Interviewer: Which surface does the binder cover?

Designer: A patch of strands, loops and a short helix on Striga's small ubiquitin-related modifier protein, mixing acidic and hydrophobic side chains. All structures and binding effects described here are computed, not measured.

Interviewer: The target reads: MASAKVKKESEGPITVKIQIDRGGQIGQQSRSFTIHMDDPLRRIMLDFCDFFNLIYPLLRFTFEGLRIRESHTARDLGIEDGDVIDVFSEATGGYMLKINS

The starting nanobody reads: QVQLVESGGGLVQAGGSLRLSCAASGFTIEGYRNRWYRQAPGKEREWVAAIKEDGSGTYYADSVKGRFTISRDNAKNTVYLQMNSLKPEDTAVYYCNVSETDPYGRNIFYWGQGTQVTVSA

Structure prediction before any mutation:
Amino acid sequence: MASAKVKKESEGPITVKIQIDRGGQIGQQSRSFTIHMDDPLRRIMLDFCDFFNLIYPLLRFTFEGLRIRESHTARDLGIEDGDVIDVFSEATGGYMLKINS
Amino acid sequence: QVQLVESGGGLVQAGGSLRLSCAASGFTIEGYRNRWYRQAPGKEREWVAAIKEDGSGTYYADSVKGRFTISRDNAKNTVYLQMNSLKPEDTAVYYCNVSETDPYGRNIFYWGQGTQVTVSA
């Protein structure tokens, strides 16, 4: 029966874009990465920082507003091919609006 | 005004079924990636299911595969999660999420407020 192999086809490599809005004249900086669904996202987050000369501990990586931990995988977060990871500065953009409800 | 409203949660015995609805207003849900997440007390929000923006594929976390079915009714502007063979570990607040990336790379997403599902032994 082919049902056991359906997972392997859906588990092929995916492309994920990481982006940061630097503001001003710099604007948005982005880089795409090819990963497997079960790869820890730590590598591409570090590679993104190295590429743009950013300091990893000062940044917050998010998917759909959810903070990404180093051990998270695309599967853990429901990230699919073509999805976007948004990056923010912990020092400047870490505050959330307080919701009283 | 853009809004997602989940409904259909409740208390159900193990082995039972529930159908969750996520009704969108202020935008057309067709063309967006639709996902369900859940969050149990004291745990991180975890992904459950997704349906592609054109409806061409559905995807499930291993813990729910074969038991849950995501679907979309574009005429009603609503996404559904059919939950069968429910287990106590399925107890959580279930959240609807929709998202797209526009041609300029901007990530647009919305979350609902959640609906409680409680599965008793």

Numbering runs sequentially along each chain, with no antibody scheme. The first step pairs replacements in the binder: arginine 33 to threonine in CDR1 and phenylalanine 109 to leucine in CDR3. What happens?

Designer: The pair underperforms badly in silico. Arg33 originally forms a salt bridge with target Asp83 and a hydrogen bond to Asp81's backbone, while Phe109 rests against target Glu64 and Gly65. The variant has no reliable pose, and neither replacement can be blamed alone.

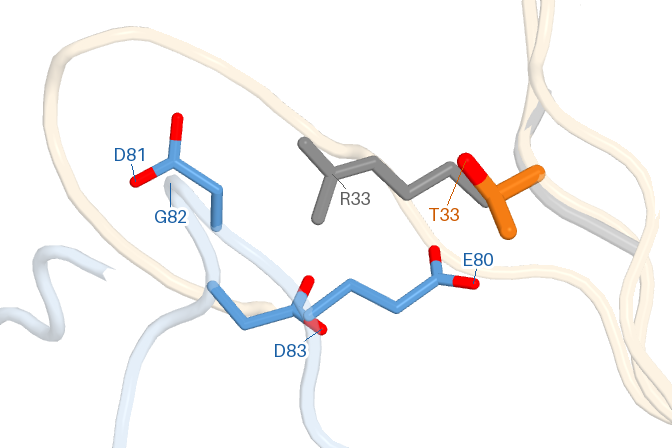
Arginine 33 to threonine, overlaid on the earlier pose near Asp81 and Asp83, with old side chains gray, new ones orange and target residues blue. Throughout, dashed lines are the polar contacts of just the one model drawn; only those that persist from model to model count as bonds in the text.

Interviewer: And glutamate 100 to arginine, in CDR3?

Designer: The modelled interaction gets stronger, making this the current lead. Neither residue steadily touches the target, but reversing the charge may suit its acidic surface. Binder Arg35 and Ser99 gain contacts with target Glu64, while Arg33 loses its bond to Asp81.

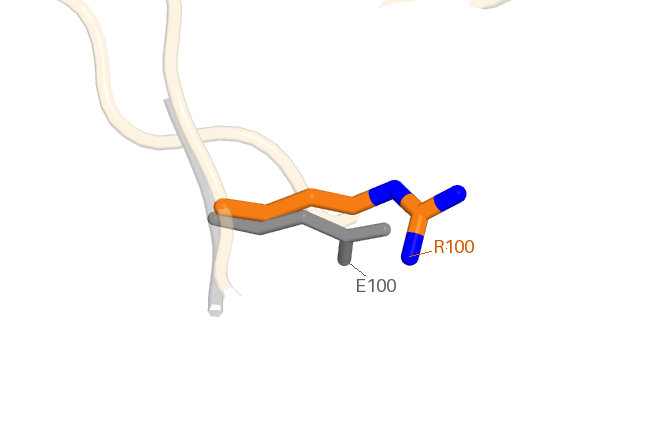
Glutamate 100 to arginine, with no target residue close enough to draw.

Interviewer: What about arginine 33 to valine?

Designer: It is predicted to be very harmful. In the current lead, Arg33 pairs with target Glu80 and Asp83. Valine, short and uncharged, only grazes Glu80.

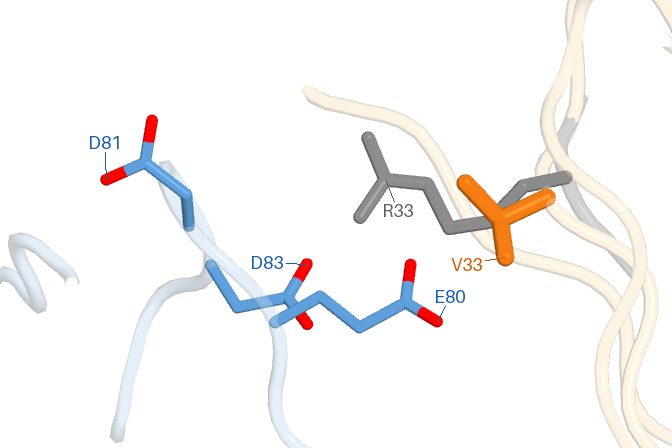
Arginine 33 to valine, near target Glu80, Asp81 and Asp83.

Interviewer: And arginine 33 to tyrosine?

Designer: That underperforms severely in silico, with no dependable pose. Tyrosine offers bulk and a hydroxyl, but no charge to complement those carboxylates.

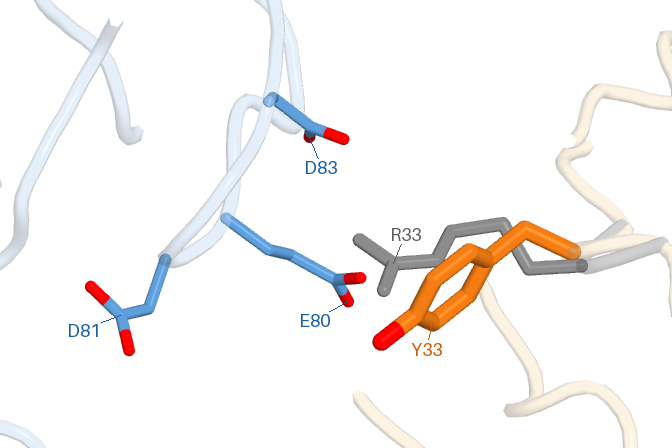
Arginine 33 to tyrosine, overlaid on the earlier pose near target Glu80 and Asp83.

Interviewer: How do asparagine 97 to arginine and tyrosine 104 to glutamine fare together in CDR3?

Designer: The modelled interaction gets weaker. Asn97 hydrogen-bonds to target Glu64; arginine adds a salt bridge and packing there, but binder Glu44 loses its packing against target Arg69. Position 104 only brushes target Gln28 either way. These contacts don't settle which replacement costs more.

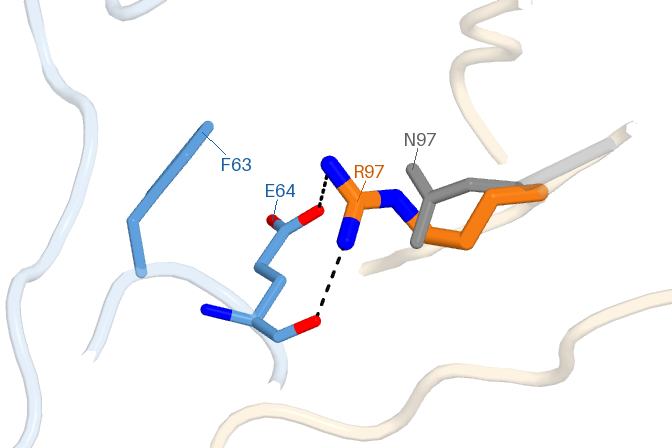
Asparagine 97 to arginine, near target Phe63 and Glu64.

Interviewer: What about serine 99 to glutamate, in the same loop?

Designer: Considerable harm is predicted. Ser99 nestles against target Glu64 and hydrogen-bonds to it. Glutamate probably brings crowding and charge repulsion, and no convincing pose emerges.

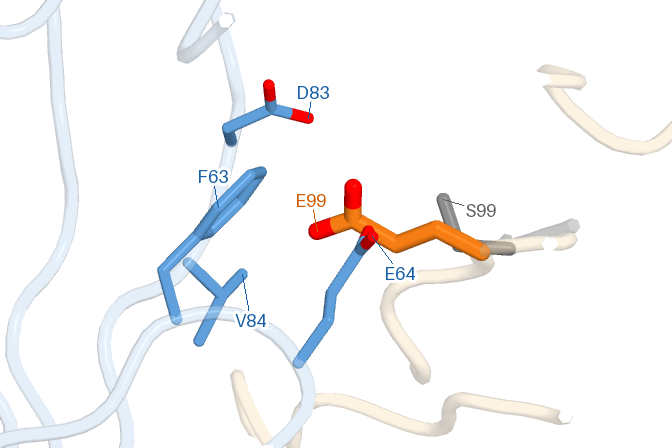
Serine 99 to glutamate, overlaid on the earlier pose near target Glu64 and Asp83.

Interviewer: And tyrosine 32 to lysine with arginine 33 to lysine, in CDR1?

Designer: The pair is predicted to be harmless, though no improvement, so the current lead stays. Position 32 makes no lasting contact either way. Lys33 keeps the salt bridge to target Asp83 and bonds to Asp81's backbone, although the Glu80 bridge goes and some contacts with Glu64 fade. Retaining the positive charge seems to be what matters.

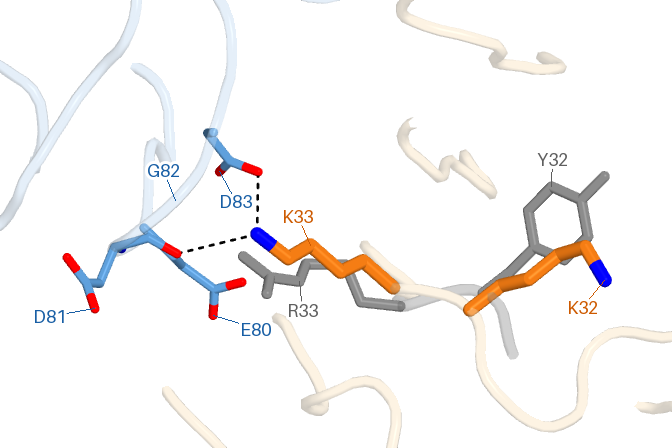
Tyrosine 32 to lysine and arginine 33 to lysine, with target Glu80, Asp81 and Asp83.

Interviewer: What comes of glycine 31 to asparagine in CDR1 with threonine 101 to isoleucine in CDR3?

Designer: This outperforms in silico and becomes the current lead. Thr101 hardly reaches target Val84, whereas the larger, hydrophobic isoleucine packs against it. Position 31 has no steady contact before or after. The packing is a plausible cause, but the replacements come together.

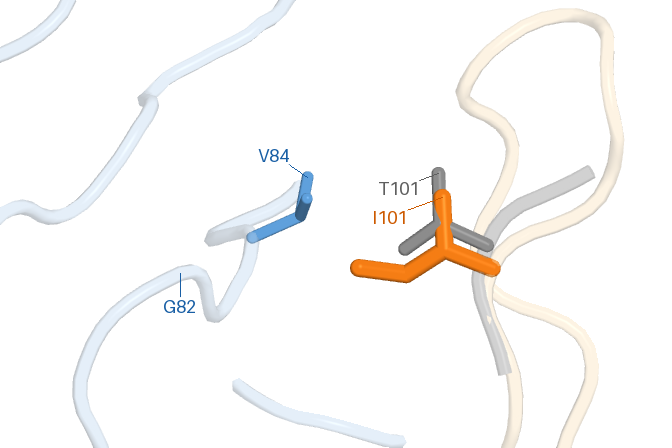
Threonine 101 to isoleucine, near target Gly82 and Val84.

Interviewer: Then isoleucine 101 to asparagine?

Designer: The modelled interaction weakens. Polar asparagine only skims target Gly82 and Val84, and binder Asn107 also loses its hold on Val84. That supports a hydrophobic side chain here.

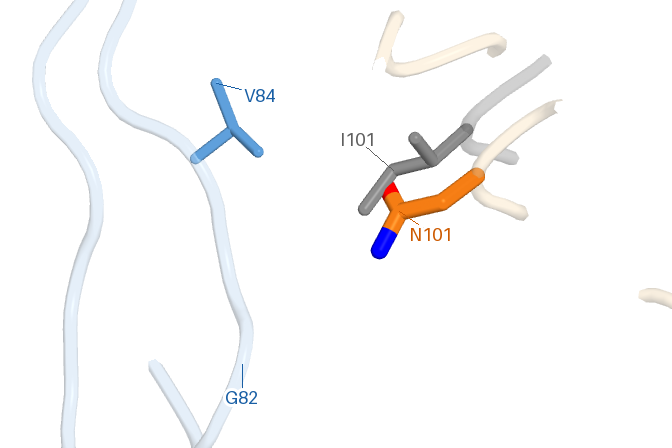
Isoleucine 101 to asparagine, near target Gly82 and Val84.

Interviewer: And arginine 35 to serine in CDR1 with isoleucine 101 to leucine?

Designer: Together they underperform heavily in silico, leaving the pose uncertain. Arg35 bridges target Glu64, Glu80 and Asp83, lies against Phe63 and bonds to Gly78's backbone. Serine can hardly span that network, so it is the likelier culprit, though leucine might also fit Val84 less well.

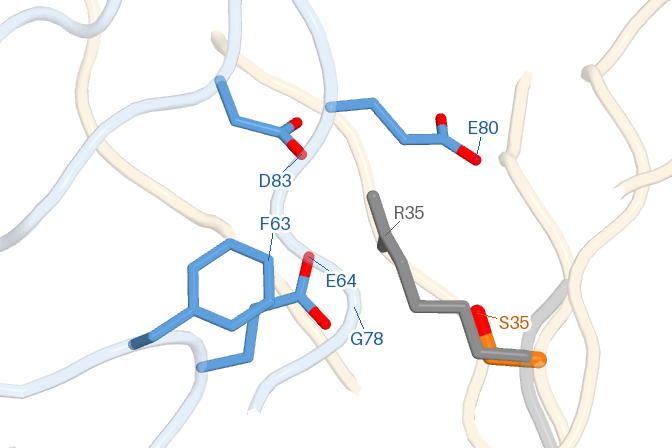
Arginine 35 to serine, overlaid on the earlier pose near target Phe63, Glu64, Glu80 and Asp83.

Interviewer: How about arginine 33 to methionine?

Designer: A large loss is predicted, without a trustworthy pose. Methionine is long and flexible but neutral, suggesting that reach alone cannot satisfy target Glu80 and Asp83.

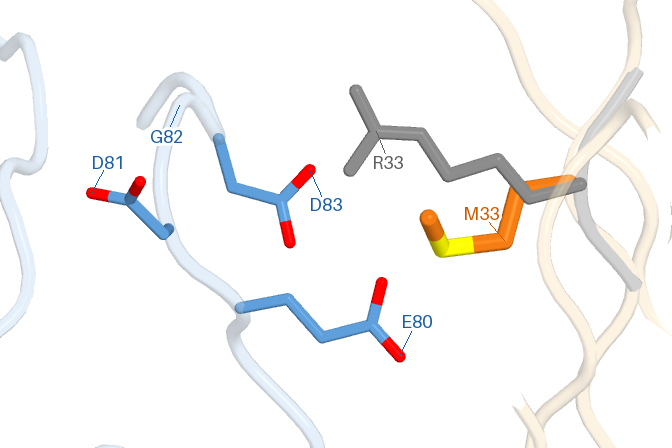
Arginine 33 to methionine, overlaid on the earlier pose near target Glu80 and Asp83.

Interviewer: And phenylalanine 109 to tryptophan?

Designer: It is predicted to be neutral and isn't kept. Tryptophan still covers target Glu64 and Gly65 and adds a hydrogen bond to Glu64's backbone. The pose shifts, however, perhaps offsetting that bond.

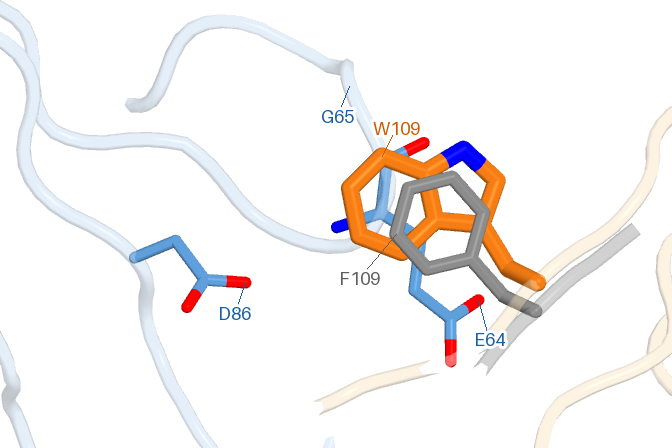
Phenylalanine 109 to tryptophan, near target Glu64, Gly65 and Asp86.

Interviewer: What about arginine 33 to isoleucine with phenylalanine 109 to tyrosine?

Designer: The modelled interaction gets much weaker, and no pose is reliable. Isoleucine cannot form Arg33's salt bridges, which could explain the result by itself. Tyrosine's fit against target Glu64 and Gly65 remains unknown.

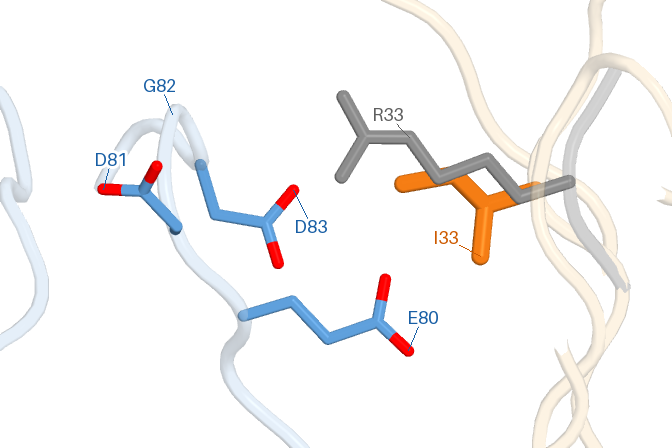
Arginine 33 to isoleucine, overlaid on the earlier pose near target Glu80 and Asp83.

Interviewer: And tyrosine 59 to proline, in CDR2?

Designer: That is predicted to be helpful, and it becomes the current lead. Tyr59 leans on target Glu80, while proline scarcely meets it. The contacts don't explain the gain.

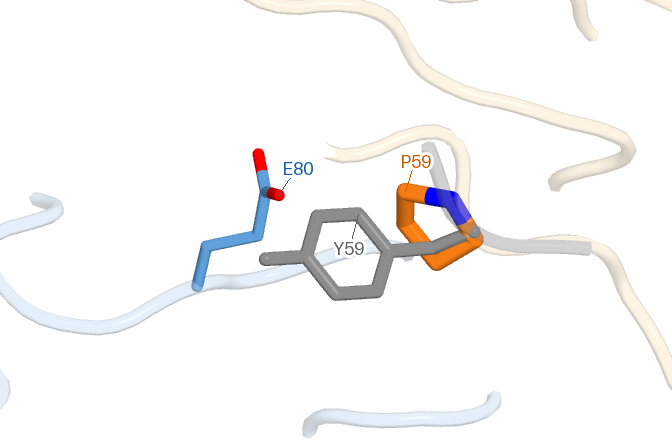
Tyrosine 59 to proline, near target Glu80.

Interviewer: What does asparagine 97 to tyrosine do?

Designer: It underperforms by a wide margin in silico. Tyrosine keeps the hydrogen bond to target Glu64 and adds contacts with Gly65, but the pose moves. Binder Arg33 and Arg35 both let go of target Glu80, and Arg33 takes over the Glu64 bridge from Arg35. The ring's bulk may be displacing that network.

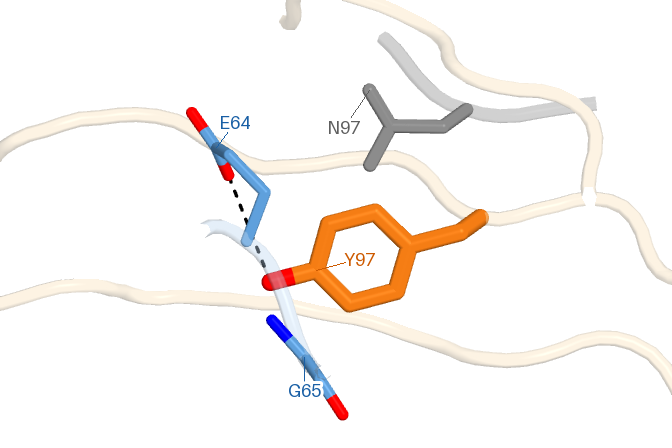
Asparagine 97 to tyrosine, near target Glu64 and Gly65.

Interviewer: And asparagine 107 to arginine, in CDR3?

Designer: The modelled interaction becomes far weaker. Asn107 packs against target Val84 and hydrogen-bonds to its backbone and to Asp86. Arginine lies against Glu64 instead. The pose shifts, separating binder Ile101 from target Val84 and binder Gly105 from target Gln19. Even beside an acid, fit appears to outweigh charge here.

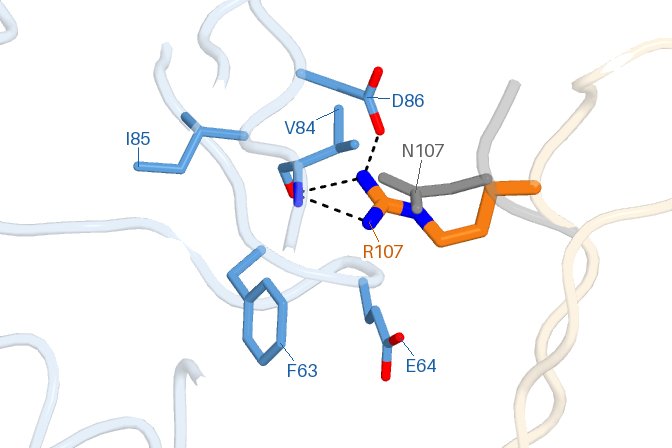
Asparagine 107 to arginine, near target Glu64, Val84 and Asp86.

Interviewer: What about arginine 33 to glycine?

Designer: It is predicted to be highly harmful. No side chain remains to meet target Glu80 and Asp83, and no credible pose appears.

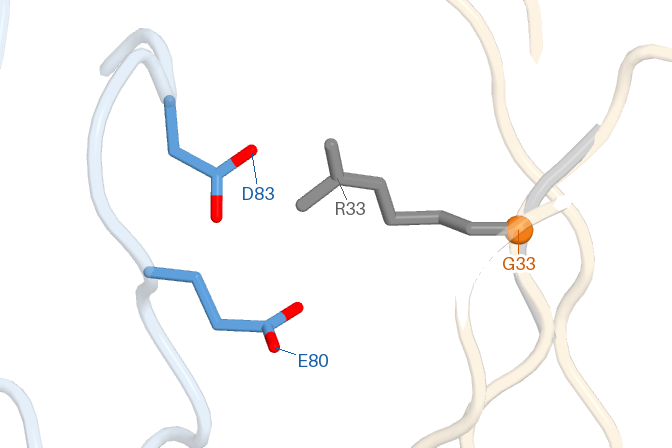
Arginine 33 to glycine, overlaid on the earlier pose near target Glu80 and Asp83.

Interviewer: And phenylalanine 109 to proline?

Designer: It underperforms in silico. Proline keeps contact with target Glu64 but trades Gly65 for Ile99. Binder Arg35 loses its Glu64 bridge, and Ile101 and Asn107 loosen from target Val84. Despite some new contacts elsewhere, proline may bend CDR3 unfavorably.

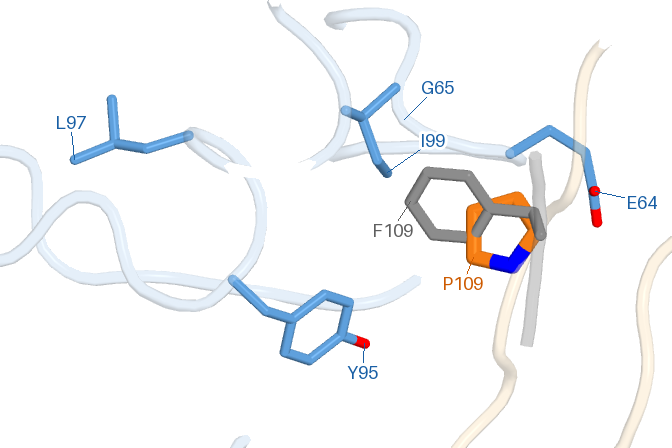
Phenylalanine 109 to proline, near target Glu64, Gly65 and Ile99.

Interviewer: Which design comes out best?

Designer: The one carrying glycine 31 to asparagine, tyrosine 59 to proline, glutamate 100 to arginine and threonine 101 to isoleucine. It far outperforms the start in silico, with a confidently modelled interface.

Its sequence is: QVQLVESGGGLVQAGGSLRLSCAASGFTIENYRNRWYRQAPGKEREWVAAIKEDGSGTPYADSVKGRFTISRDNAKNTVYLQMNSLKPEDTAVYYCNVSRIDPYGRNIFYWGQGTQVTVSA

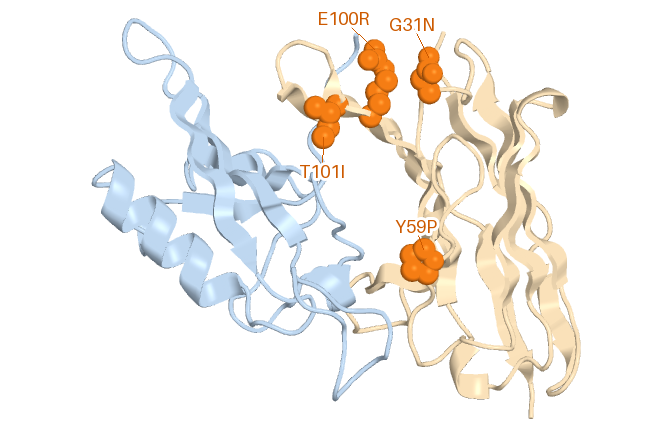
The final complex, with the target pale blue, the binder pale orange and side chains that differ from the start as orange spheres.

Interviewer: So what does this target want from a binder?

Designer: The predictions favor positive side chains at binder positions 33 and 35, facing target Glu80 and Asp83. Lysine appears tolerable at 33, but every design with a neutral residue there fares much worse. Around target Glu64, they favor compact polar residues at 97 and 99 and an aromatic ring at 109. Target Val84 suits hydrophobic Ile101, alongside Asn107 with its hydrogen bonds. Away from direct contact, arginine beats glutamate at 100.

The framework contributes too, though these positions go unvaried: Tyr37, Arg45, Trp47 and Trp111 cover the patch around target Leu66 and Leu77, and Glu44 pairs with target Arg69.

The predictions argue against an acid at 99, a polar residue at 101, proline at 109, and bulk at 97 or 107, where new contacts can come at the expense of existing ones.